Redesigning a nanobody against CheR, one round at a time

The target is the chemotaxis protein CheR from Holophagaceae, possibly a single domain of it. CheR enzymes add methyl groups to the receptors bacteria use to sense chemicals.

Target sequence: MAYTSFFRDTDALNAIGEIVIPAVAHWRSIRVWDAGCATGEEAFTLAIVFASKLRPFPFRNLDILATDYEESSFPQFGEQIRGGRYSRKDVFWVPQEHRDAYFEATADPEVFQVATEIRDRVRYLQHDLLTFVPPETGQGLIVCKNVIMHFQPEDQVRVLEMFHECLVPGGYLAMDGNQELPRALAGRFLQVEPGVPLFRKPGA

The binder is a nanobody of 115 residues, numbered here simply by position along the chain.

Starting design: QVQLQESGGGLVQAGGSLRLSCAVSGITVIPEVMYWYRQAPGKQRELVAIIAIDGDSKYADSAKGRFTISRDNTKNTVYLQMDNLKPEDTAVYYCNADYDDEDYWGQGTQVTVSS

Here is the predicted structure of the unmutated complex.
Amino acid sequence: MAYTSFFRDTDALNAIGEIVIPAVAHWRSIRVWDAGCATGEEAFTLAIVFASKLRPFPFRNLDILATDYEESSFPQFGEQIRGGRYSRKDVFWVPQEHRDAYFEATADPEVFQVATEIRDRVRYLQHDLLTFVPPETGQGLIVCKNVIMHFQPEDQVRVLEMFHECLVPGGYLAMDGNQELPRALAGRFLQVEPGVPLFRKPGA
Amino acid sequence: QVQLQESGGGLVQAGGSLRLSCAVSGITVIPEVMYWYRQAPGKQRELVAIIAIDGDSKYADSAKGRFTISRDNTKNTVYLQMDNLKPEDTAVYYCNADYDDEDYWGQGTQVTVSS
């Protein structure tokens, strides 16, 4: 089962907050693709980071498409994401100010629910990256962490080519801190800051 | 059979330090996340610190700046370094892991901080 938690990889999240969000804040549609979303903690973390940086009107333009290839016969990811309910252990990862602002208590003192304004920004779709067919295009940010290192090298290249096609010019790709882009993609992405796995698709 | 064994507890003066250890045995895959809890007399068990397999960690507000969680994945061991201890830190400290959809606990180690 894929591991996930809220607010992992603080350096990547800070880079998204400082670099990506200001660049897309004025867009009429802020499209984000969280590829490999698991139970949704990452997708909701992204929505919370946007909420913490945007005024209410621009925030309503955010649309996060969370995708994964389900590993069980039960629709666990979709149901979990729609419900937005997480245990005390899960939300312990969330900084206190964000937990206070973007989570609500439930009747069970060990269960918390992501606030409606955050949940409204996230949609789930079951999707297999190895089809090499994007579920949607026009993305301003793609986040793909702990996923493609498990693919064969040629499949990694094809997935990254699909991501490049899906991004608008000037859009961003965030990956794992230990992930290097294959040489086949040299020149297609520019690393935004040394040591940060945030890459930009060049403009026209 | 999965077993968690805490050690390193004891009696210490306020302002002192202790290092707790939790050895994990009986597993074939290293737990992704390890936890330290504590339970003071007459109180509910509370989460103190969390550490992921890559070393990323979080702390309860009462522990921030004084406690440091770490792990050695080659030894399957998690540590809790506790500095500047206070009488309110007196508790039984428990190591915890979720493994294969089961919740495993050690038997605990007593930490007593005298004023």
């Amino acid at each position: 089962m894929a591991y996930t938690s809220f607010f992992r990889d603080t350096d990547a999240l800070n880079a998204i907050g400082e670099i990506v969000i200001p660049a897309v804040a004025h867009w009429r549609s802020i499209r984000v693709w969280d590829a490999g979303c698991a139970t949704g903690e990452e997708a909701f973390t992204l929505a919370i980071v946007f909420a913490s940086k945007l005024r209410p009107f621009p925030f309503r333009n955010l649309d996060i498409l969370a995708t994964d290839y389900e590993e069980s016969s039960f629709p666990q990811f979709g149901e979990q994401i729609r419900g937005g309910r997480y245990s005390r252990k899960d939300v312990f990862w969330v900084p206190q100010e964000h937990r206070d602002a973007y989570f609500e208590a439930t009747a069970d003192p060990e269960v918390f629910q992501v606030a409606t304004e955050i949940r409204d920004r996230v949609r789930y779709l079951q999707h297999d990256l190895l089809t090499f067919v994007p579920p949607e295009t026009g993305q301003g940010l793609i986040v793909c962490k702990n996923v493609i290192m498990h693919f064969q090298p040629e499949d990694q290249v094809r997935v990254l080519e699909m991501f490049h096609e899906c991004l608008v010019p000037g859009g961003y790709l965030a990956m794992d801190g230990n992930q290097e882009l294959p040489r086949a993609l040299a020149g297609r992405f520019l690393q935004v800051e040394p040591g940060v796995p945030l890459f930009r698709k060049p403009g026209a | 059979q999965v077993q968690l064994q805490e050690s390193g507890g004891g009696l210490v003066q306020a302002g002192g330090s202790l290092r707790l250890s939790c050895a994990v045995s009986g597993i074939t895959v290293i737990p992704e996340v390890m936890y330290w809890y504590r339970q003071a007399p007459g109180k509910q068990r509370e989460l103190v610190a969390i550490i992921a397999i890559d070393g990323d960690s979080k702390y309860a507000d009462s522990a921030k700046g004084r406690f440091t969680i770490s792990r050695d994945n080659t030894k399957n061991t998690v540590y809790l370094q506790m500095d500047n201890l206070k009488p309110e830190d007196t508790a039984v400290y428990y190591c915890n892991a979720d493994y294969d959809d089961e919740d495993y606990w050690g038997q605990g180690t007593q930490v007593t901080v005298s004023s």

The site on the target combines a helical stretch (K89, F92, W93, Q96, R99) with loop residues (A2, Y3, T4, R8, D9, V94, P95). It offers aromatic surface beside several positive charges. In the starting design, the binder's E32 and V33 in CDR1 lie against target Y3, while Y35 rests on K89. From CDR2, I50, A52 and K58 cover F92 and W93 between them, and D54 and D56 form salt bridges with R8. In CDR3, N96 hydrogen-bonds to K89, and D98 and D103 form salt bridges with it.

Every effect below was worked out by comparing interface scores from a structure prediction model, so structures and outcomes alike are computed, not measured. In each round, mutations are made to the running best, and they are carried forward only if the new version is predicted to be superior.

Round 1. What happens when two CDR2 residues change together, I53->K and D56->Y?
Result: The pair is predicted to be strongly deleterious, and the starting design stays the running best. I53 had no steady contact with the target, whereas D56 paired with R8 and lay against W93. The model finds no reliable placement for the double mutant. One possible reason is charge: the pair removes an acid near R8 and adds a base.

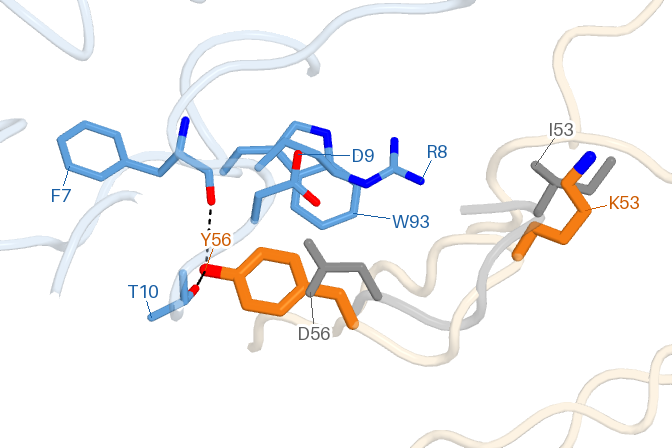
Close-up of I53->K and D56->Y, with the old side chains in gray, the new ones in orange and target residues F7, R8, D9, T10 and W93 in blue. Each close-up shows one of several predicted models, with close polar atoms joined by dashes; only those that persist from model to model count as bonds in the text.

Round 2. How does D56->Y fare alongside a different CDR2 mutation, K58->Q?
Result: This version is inferior by the score and is not kept. Y56 gives up the salt bridge with R8 but gains contacts with F7, T10 and W93, including a hydrogen bond to the backbone of W93. Q58 still covers F92 and W93, as K58 did. The lost charge pairing may outweigh the new contacts, though the two mutations can't be separated.

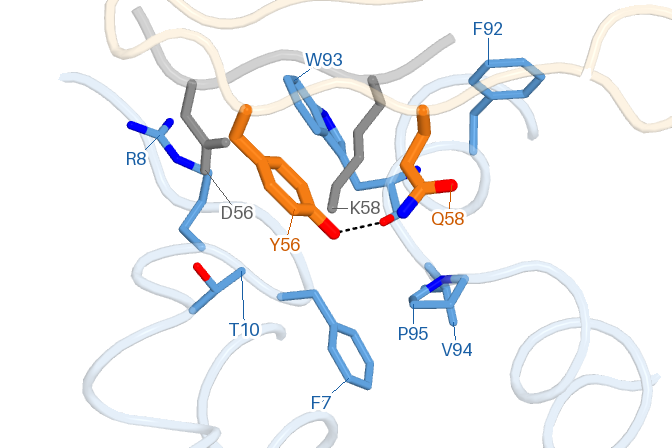
Close-up of D56->Y and K58->Q, with target residues F7, R8, T10, F92, W93, V94 and P95.

Round 3. What do V33->F in CDR1 and Y59->M in CDR2 do together?
Result: The pair is predicted to be beneficial and becomes the running best. V33 sat against Y3; F33 now packs against W93. Residue 59 only grazes F92, before and after. A larger, aromatic side chain probably suits W93 better, but the gain belongs to the pair until something isolates it.

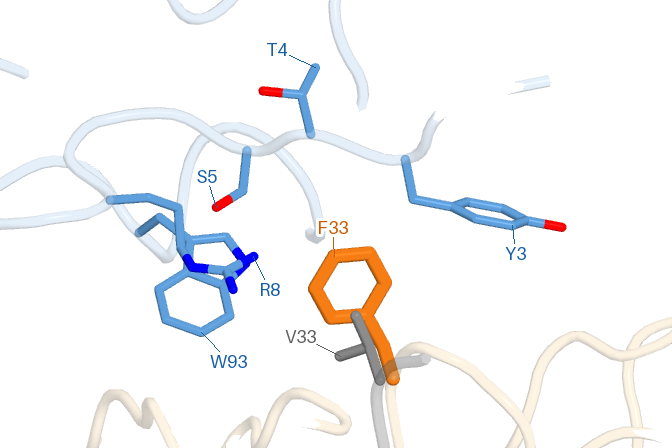
Close-up of V33->F, with target residues Y3, T4, S5, R8 and W93.

Round 4. Can E32 in CDR1 become leucine, E32->L?
Result: Predicted affinity increases, and L32 is carried forward. E32 rested on Y3, while L32 turns to M1. Nearby, I50 picks up contact with K89, and both A52 and I53 now meet Y3. A likely reason is that an uncharged, greasy side chain is better matched to M1 than an acid is to Y3.

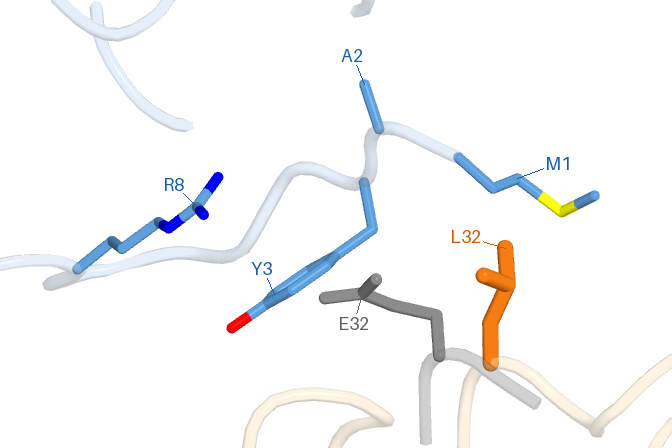
Close-up of E32->L, with target residues M1, A2, Y3 and R8.

Round 5. What if F33->V in CDR1 is combined with K58->M in CDR2?
Result: The double mutant is predicted to bind much more weakly, so the running best stands. F33 had been touching Y3 and W93; V33 holds no steady contact. M58 still covers F92 and W93 but loses the hydrogen bond K58 made to the backbone of F92. Smaller size at 33 and lost polarity at 58 could each contribute.

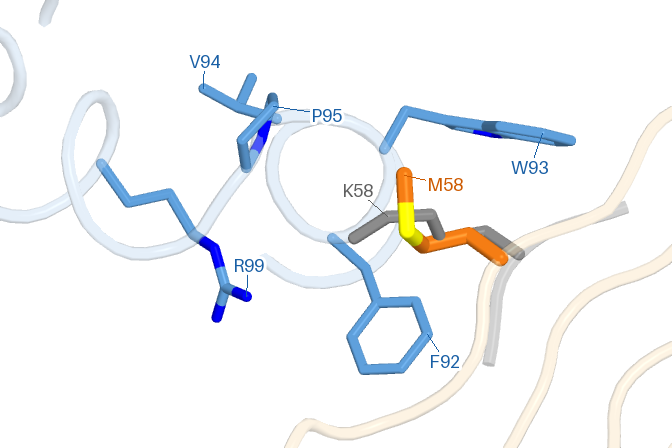
Close-up of K58->M, with target residues F92, W93, V94, P95 and R99.

Round 6. What does F33->I do by itself?
Result: It is predicted to be deleterious and is dropped. F33 packs on Y3 and W93, but I33 only brushes Y3, and I50 loses its contact with K89. With nothing else changed, this is direct support for phenylalanine over isoleucine at 33, probably because the aromatic ring offers more surface to the target's own rings.

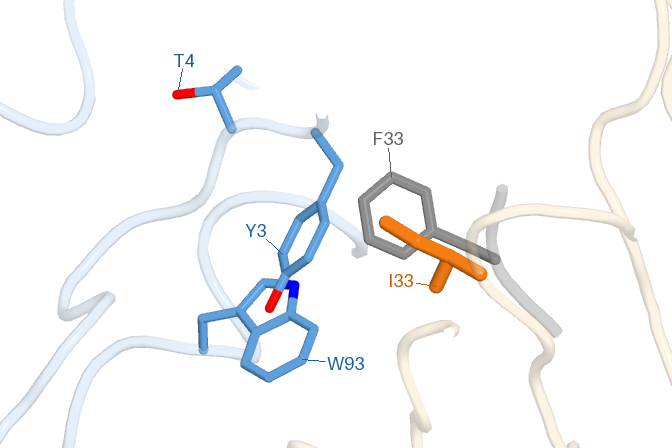
Close-up of F33->I, with target residues Y3, T4 and W93.

Round 7. Does D54->H in CDR2 change the outcome?
Result: The mutation is predicted to be neutral, and D54 is retained. D54 forms a salt bridge with R8 and both packs on and hydrogen-bonds to Y3; H54 makes only light contact with M1 and Y3. Meanwhile the neighbouring D56 gains a hydrogen bond to Y3 and packing on W93, which may make up for the loss.

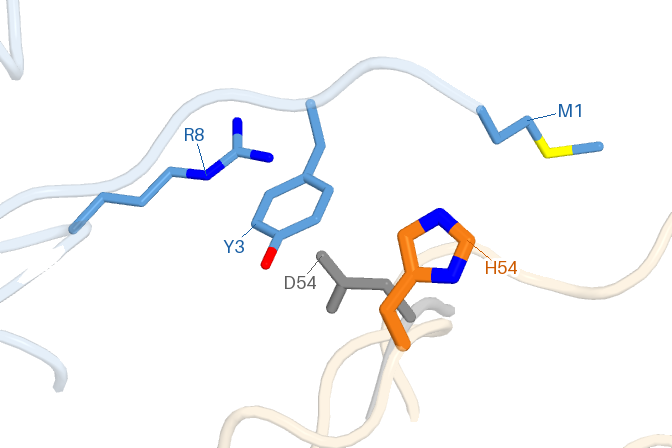
Close-up of D54->H, with target residues M1, Y3 and R8.

Round 8. How does the CDR1 mutation Y35->P perform?
Result: It is less likely to bind, by the model, and Y35 stays. The tyrosine lay along K89, which P35 hardly reaches. The binder's framework residues Y37 and L47 lose their contacts with K89 as well. Proline is smaller and has no aromatic ring, so it probably leaves K89 poorly covered.

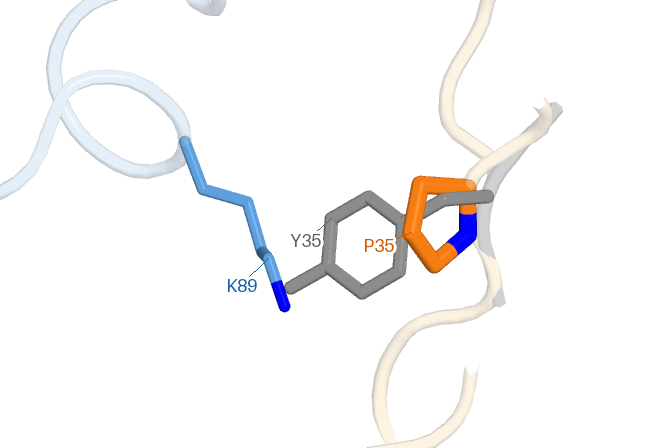
Close-up of Y35->P, with target residue K89.

Round 9. Can CDR2 take I50->H and D54->L at once?
Result: Predicted affinity falls sharply, and neither mutation is kept. I50 covered K89, F92 and W93, and D54 held R8 and Y3. The variant has no dependable predicted pose, so its new contacts can't be read. A more polar residue at 50 may suit this greasy surface badly, but the pair hides each share.

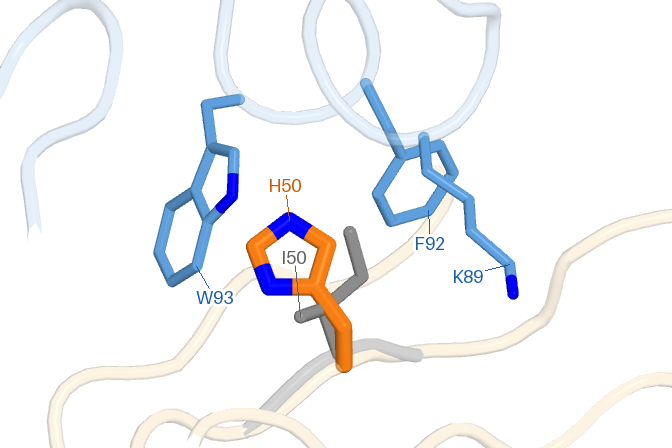
Close-up of I50->H, with the variant laid onto the earlier design's pose and target residues K89, F92 and W93.

Round 10. Is anything altered by trimming a CDR3 acid, D103->A?
Result: The score barely moves, a neutral prediction, and D103 stays. The salt bridge between D103 and K89 disappears, and A103 has no steady contact in its place. Since D98 also pairs with K89 in the starting design, the charge at 103 may be partly redundant.

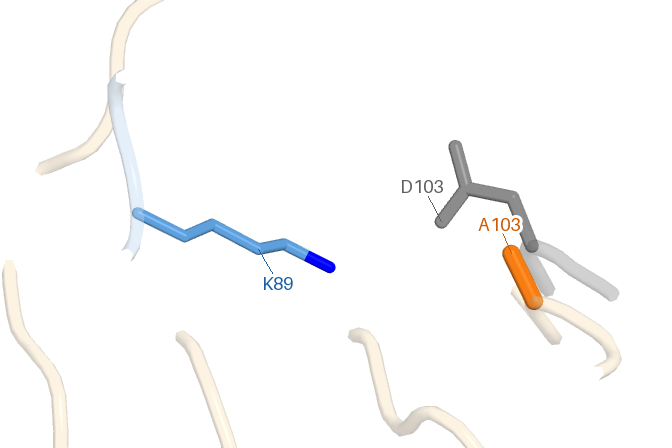
Close-up of D103->A, with target residue K89.

Round 11. What about two larger aromatics in CDR2, I50->Y and D56->W?
Result: The combination is predicted to be highly deleterious, and the running best is unchanged. I50 was packed on K89, F92 and W93, while D56 only grazed Y3, R8 and W93. The model cannot place the variant with confidence. Crowding from two bulky side chains is a plausible cause, not a demonstrated one.

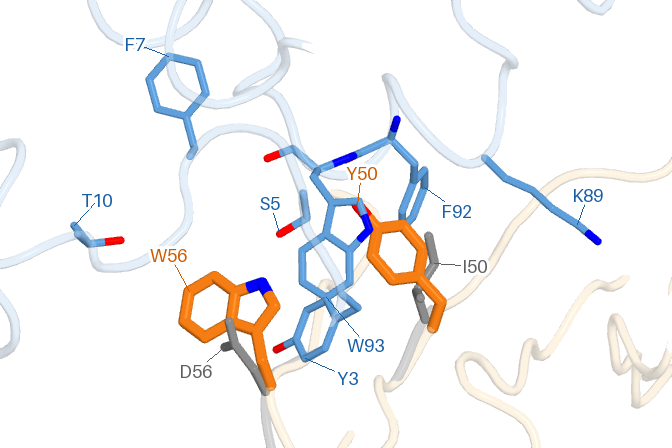
Close-up of I50->Y and D56->W, with the variant laid onto the earlier design's pose and target residues Y3, S5, F7, T10, K89, F92 and W93.

Round 12. How do D54->S and K58->L behave as a CDR2 pair?
Result: This version is far inferior by the score and is discarded. Two charged residues go: D54, which bridged to R8, and K58, which hydrogen-bonded to the backbone of F92 and packed on F92 and W93. No trustworthy pose emerges. Losing both polar anchors together may be too much, although either could dominate.

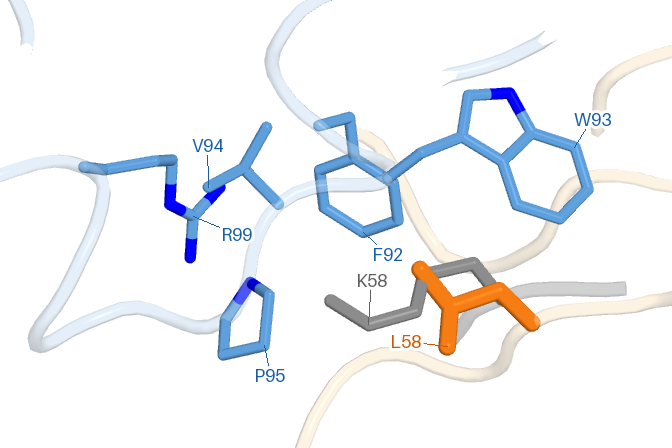
Close-up of K58->L, with target residues F92, W93, V94, P95 and R99.

Round 13. Does D54->N, a change of charge at nearly constant size, matter?
Result: The model sees no real difference, so D54 remains. N54 still packs on Y3 but gives up the salt bridge with R8, and I53 loses its contact with Y3. As with H54, D56 gains a hydrogen bond to Y3 and packing on W93, a shift that may offset the missing charge.

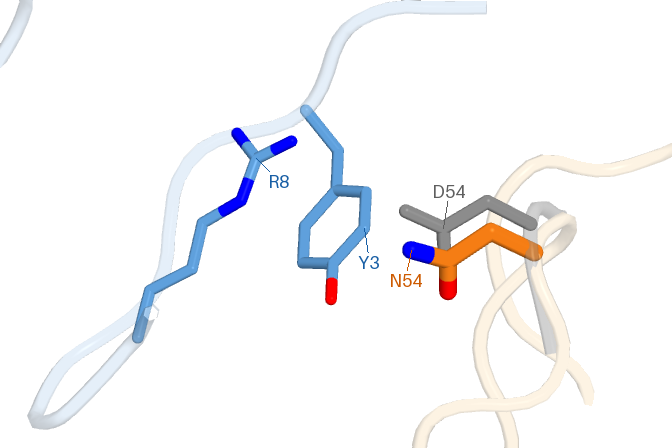
Close-up of D54->N, with target residues Y3 and R8.

Round 14. What follows from two CDR3 mutations, N96->S and D103->Y?
Result: The pair is predicted to bind more weakly and is not adopted. N96 loses its hydrogen bond to K89, and S96 finds no steady contact. Y103 packs on K89 but can't replace the salt bridge. Because D103->A was neutral, the loss at 96 is a reasonable suspect, though tyrosine at 103 could also be harmful.

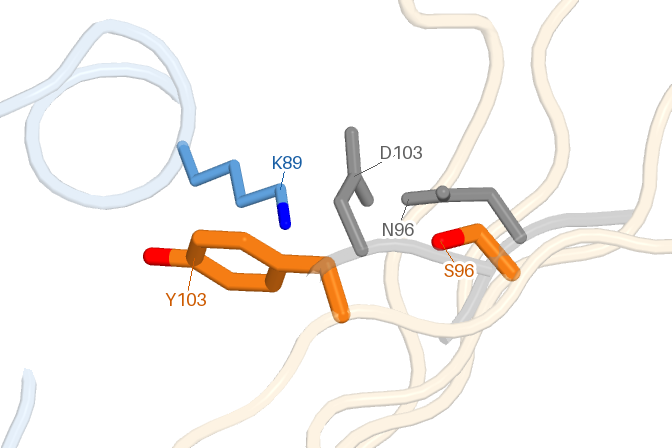
Close-up of N96->S and D103->Y, with target residue K89.

Round 15. Can F33->Y in CDR1 and K58->R in CDR2 work together?
Result: The double mutant is predicted to be deleterious, and F33 and K58 stay. Oddly, little seems lost. Y33 keeps Y3 and W93 and adds a hydrogen bond to the backbone of T4; R58 keeps F92 and W93 and hydrogen-bonds to the backbones of F7 and W93. The contacts do not explain the drop.

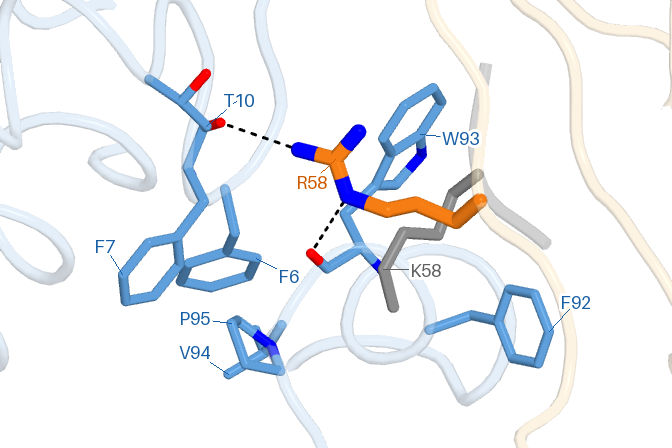
Close-up of K58->R, with target residues F6, F7, T10, F92, W93, V94 and P95.

Round 16. What do L32->I in CDR1 and D103->E in CDR3 give together?
Result: This version is superior by the score and becomes the running best. I32 leaves M1 and packs on Y3, while E103 keeps the salt bridge with K89. I50 loses its contact with K89. Both mutations preserve the character of the side chain, greasy at 32 and acidic at 103, but the source of the gain is unresolved.

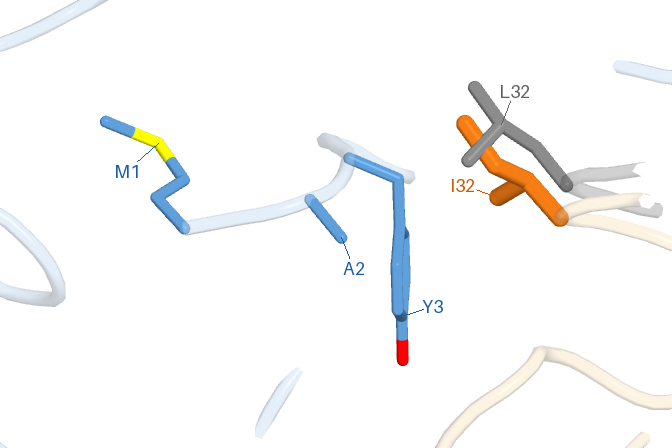
Close-up of L32->I, with target residues M1, A2 and Y3.

Round 17. Does K58->R do any better beside F33->V?
Result: No, predicted affinity decreases and the running best holds. V33 only skims W93, where F33 packed on both Y3 and W93. R58 again covers F92 and W93 and hydrogen-bonds to the backbones of F7 and W93, but D54 loses its salt bridge with R8. The smaller side chain at 33 probably contributes.

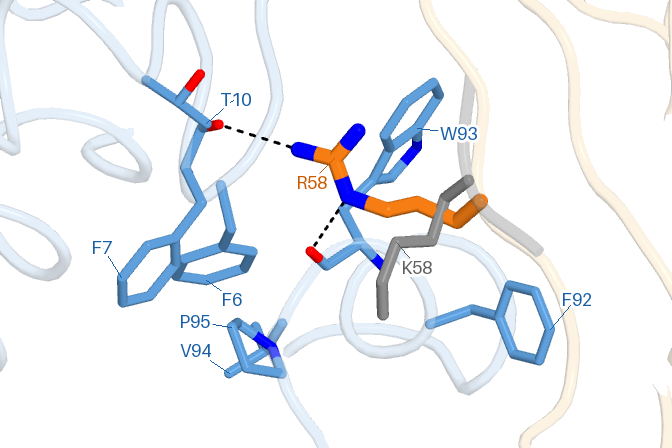
Close-up of K58->R, with target residues F6, F7, T10, F92, W93, V94 and P95.

Round 18. How does CDR2 respond to I50->P and S57->D?
Result: The pair is predicted to be severely deleterious and is rejected. I50 was packed on F92 and W93, and S57 only grazed W93. With no settled pose for the variant, its contacts offer no explanation. Proline's smaller greasy surface at 50 may be part of it.

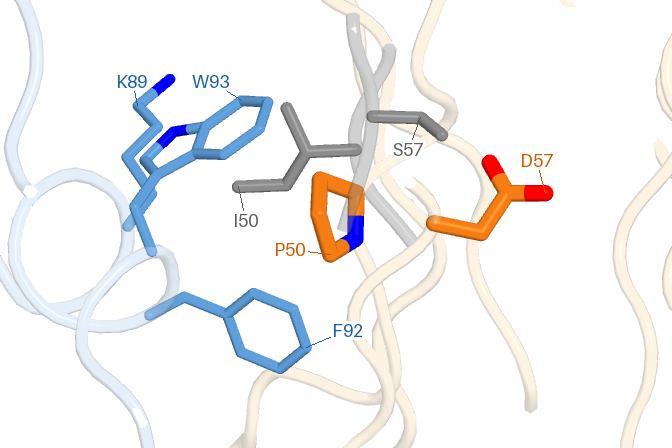
Close-up of I50->P and S57->D, with target residues K89, F92 and W93.

The overall best is therefore the version from round 16. It differs from the starting design by E32->I, V33->F, Y59->M and D103->E, and is predicted to bind far more tightly.

Final design: QVQLQESGGGLVQAGGSLRLSCAVSGITVIPIFMYWYRQAPGKQRELVAIIAIDGDSKMADSAKGRFTISRDNTKNTVYLQMDNLKPEDTAVYYCNADYDDEEYWGQGTQVTVSS

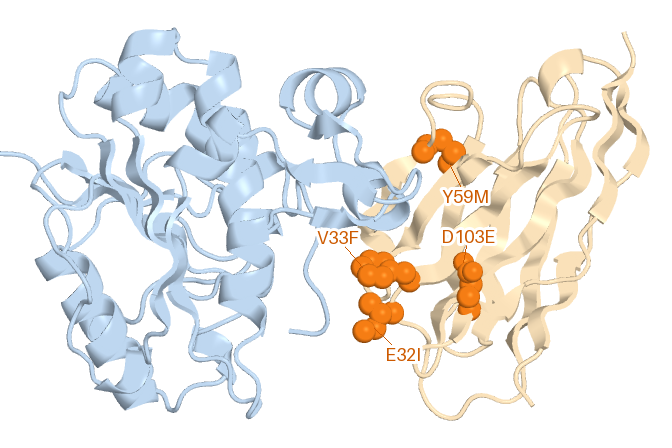
The whole final complex, with the target in pale blue, the binder in pale orange and the side chains that differ from the start as orange spheres.

What does this target want from a binder? The predictions favor a greasy, partly aromatic face against Y3, F92 and W93, edged by well-placed charges.

At 33, they favor phenylalanine: isoleucine alone is worse, and valine and tyrosine lose in pairs. At 32, an uncharged, greasy residue beats glutamate, and leucine and isoleucine both serve. At 50, isoleucine looks worth keeping, since histidine, tyrosine and proline all coincide with a lost pose, each beside a second mutation. Y35 is favored over proline for covering K89.

K58 is also best left alone, with some doubt: glutamine, methionine, leucine and arginine all lose there, but never as single mutations. The same caution applies to D56, whose replacements by tyrosine and tryptophan fail only in company.

Acids suit the positive charges of K89 and R8, yet not every salt bridge is essential. D54 tolerates histidine or asparagine and D103 tolerates alanine, each with no clear change. N96, which hydrogen-bonds to K89, is sensibly kept, though its role was never isolated.

What to avoid, on these predictions, is shrinking the side chain at 33, disturbing I50, or replacing several CDR2 contacts at once.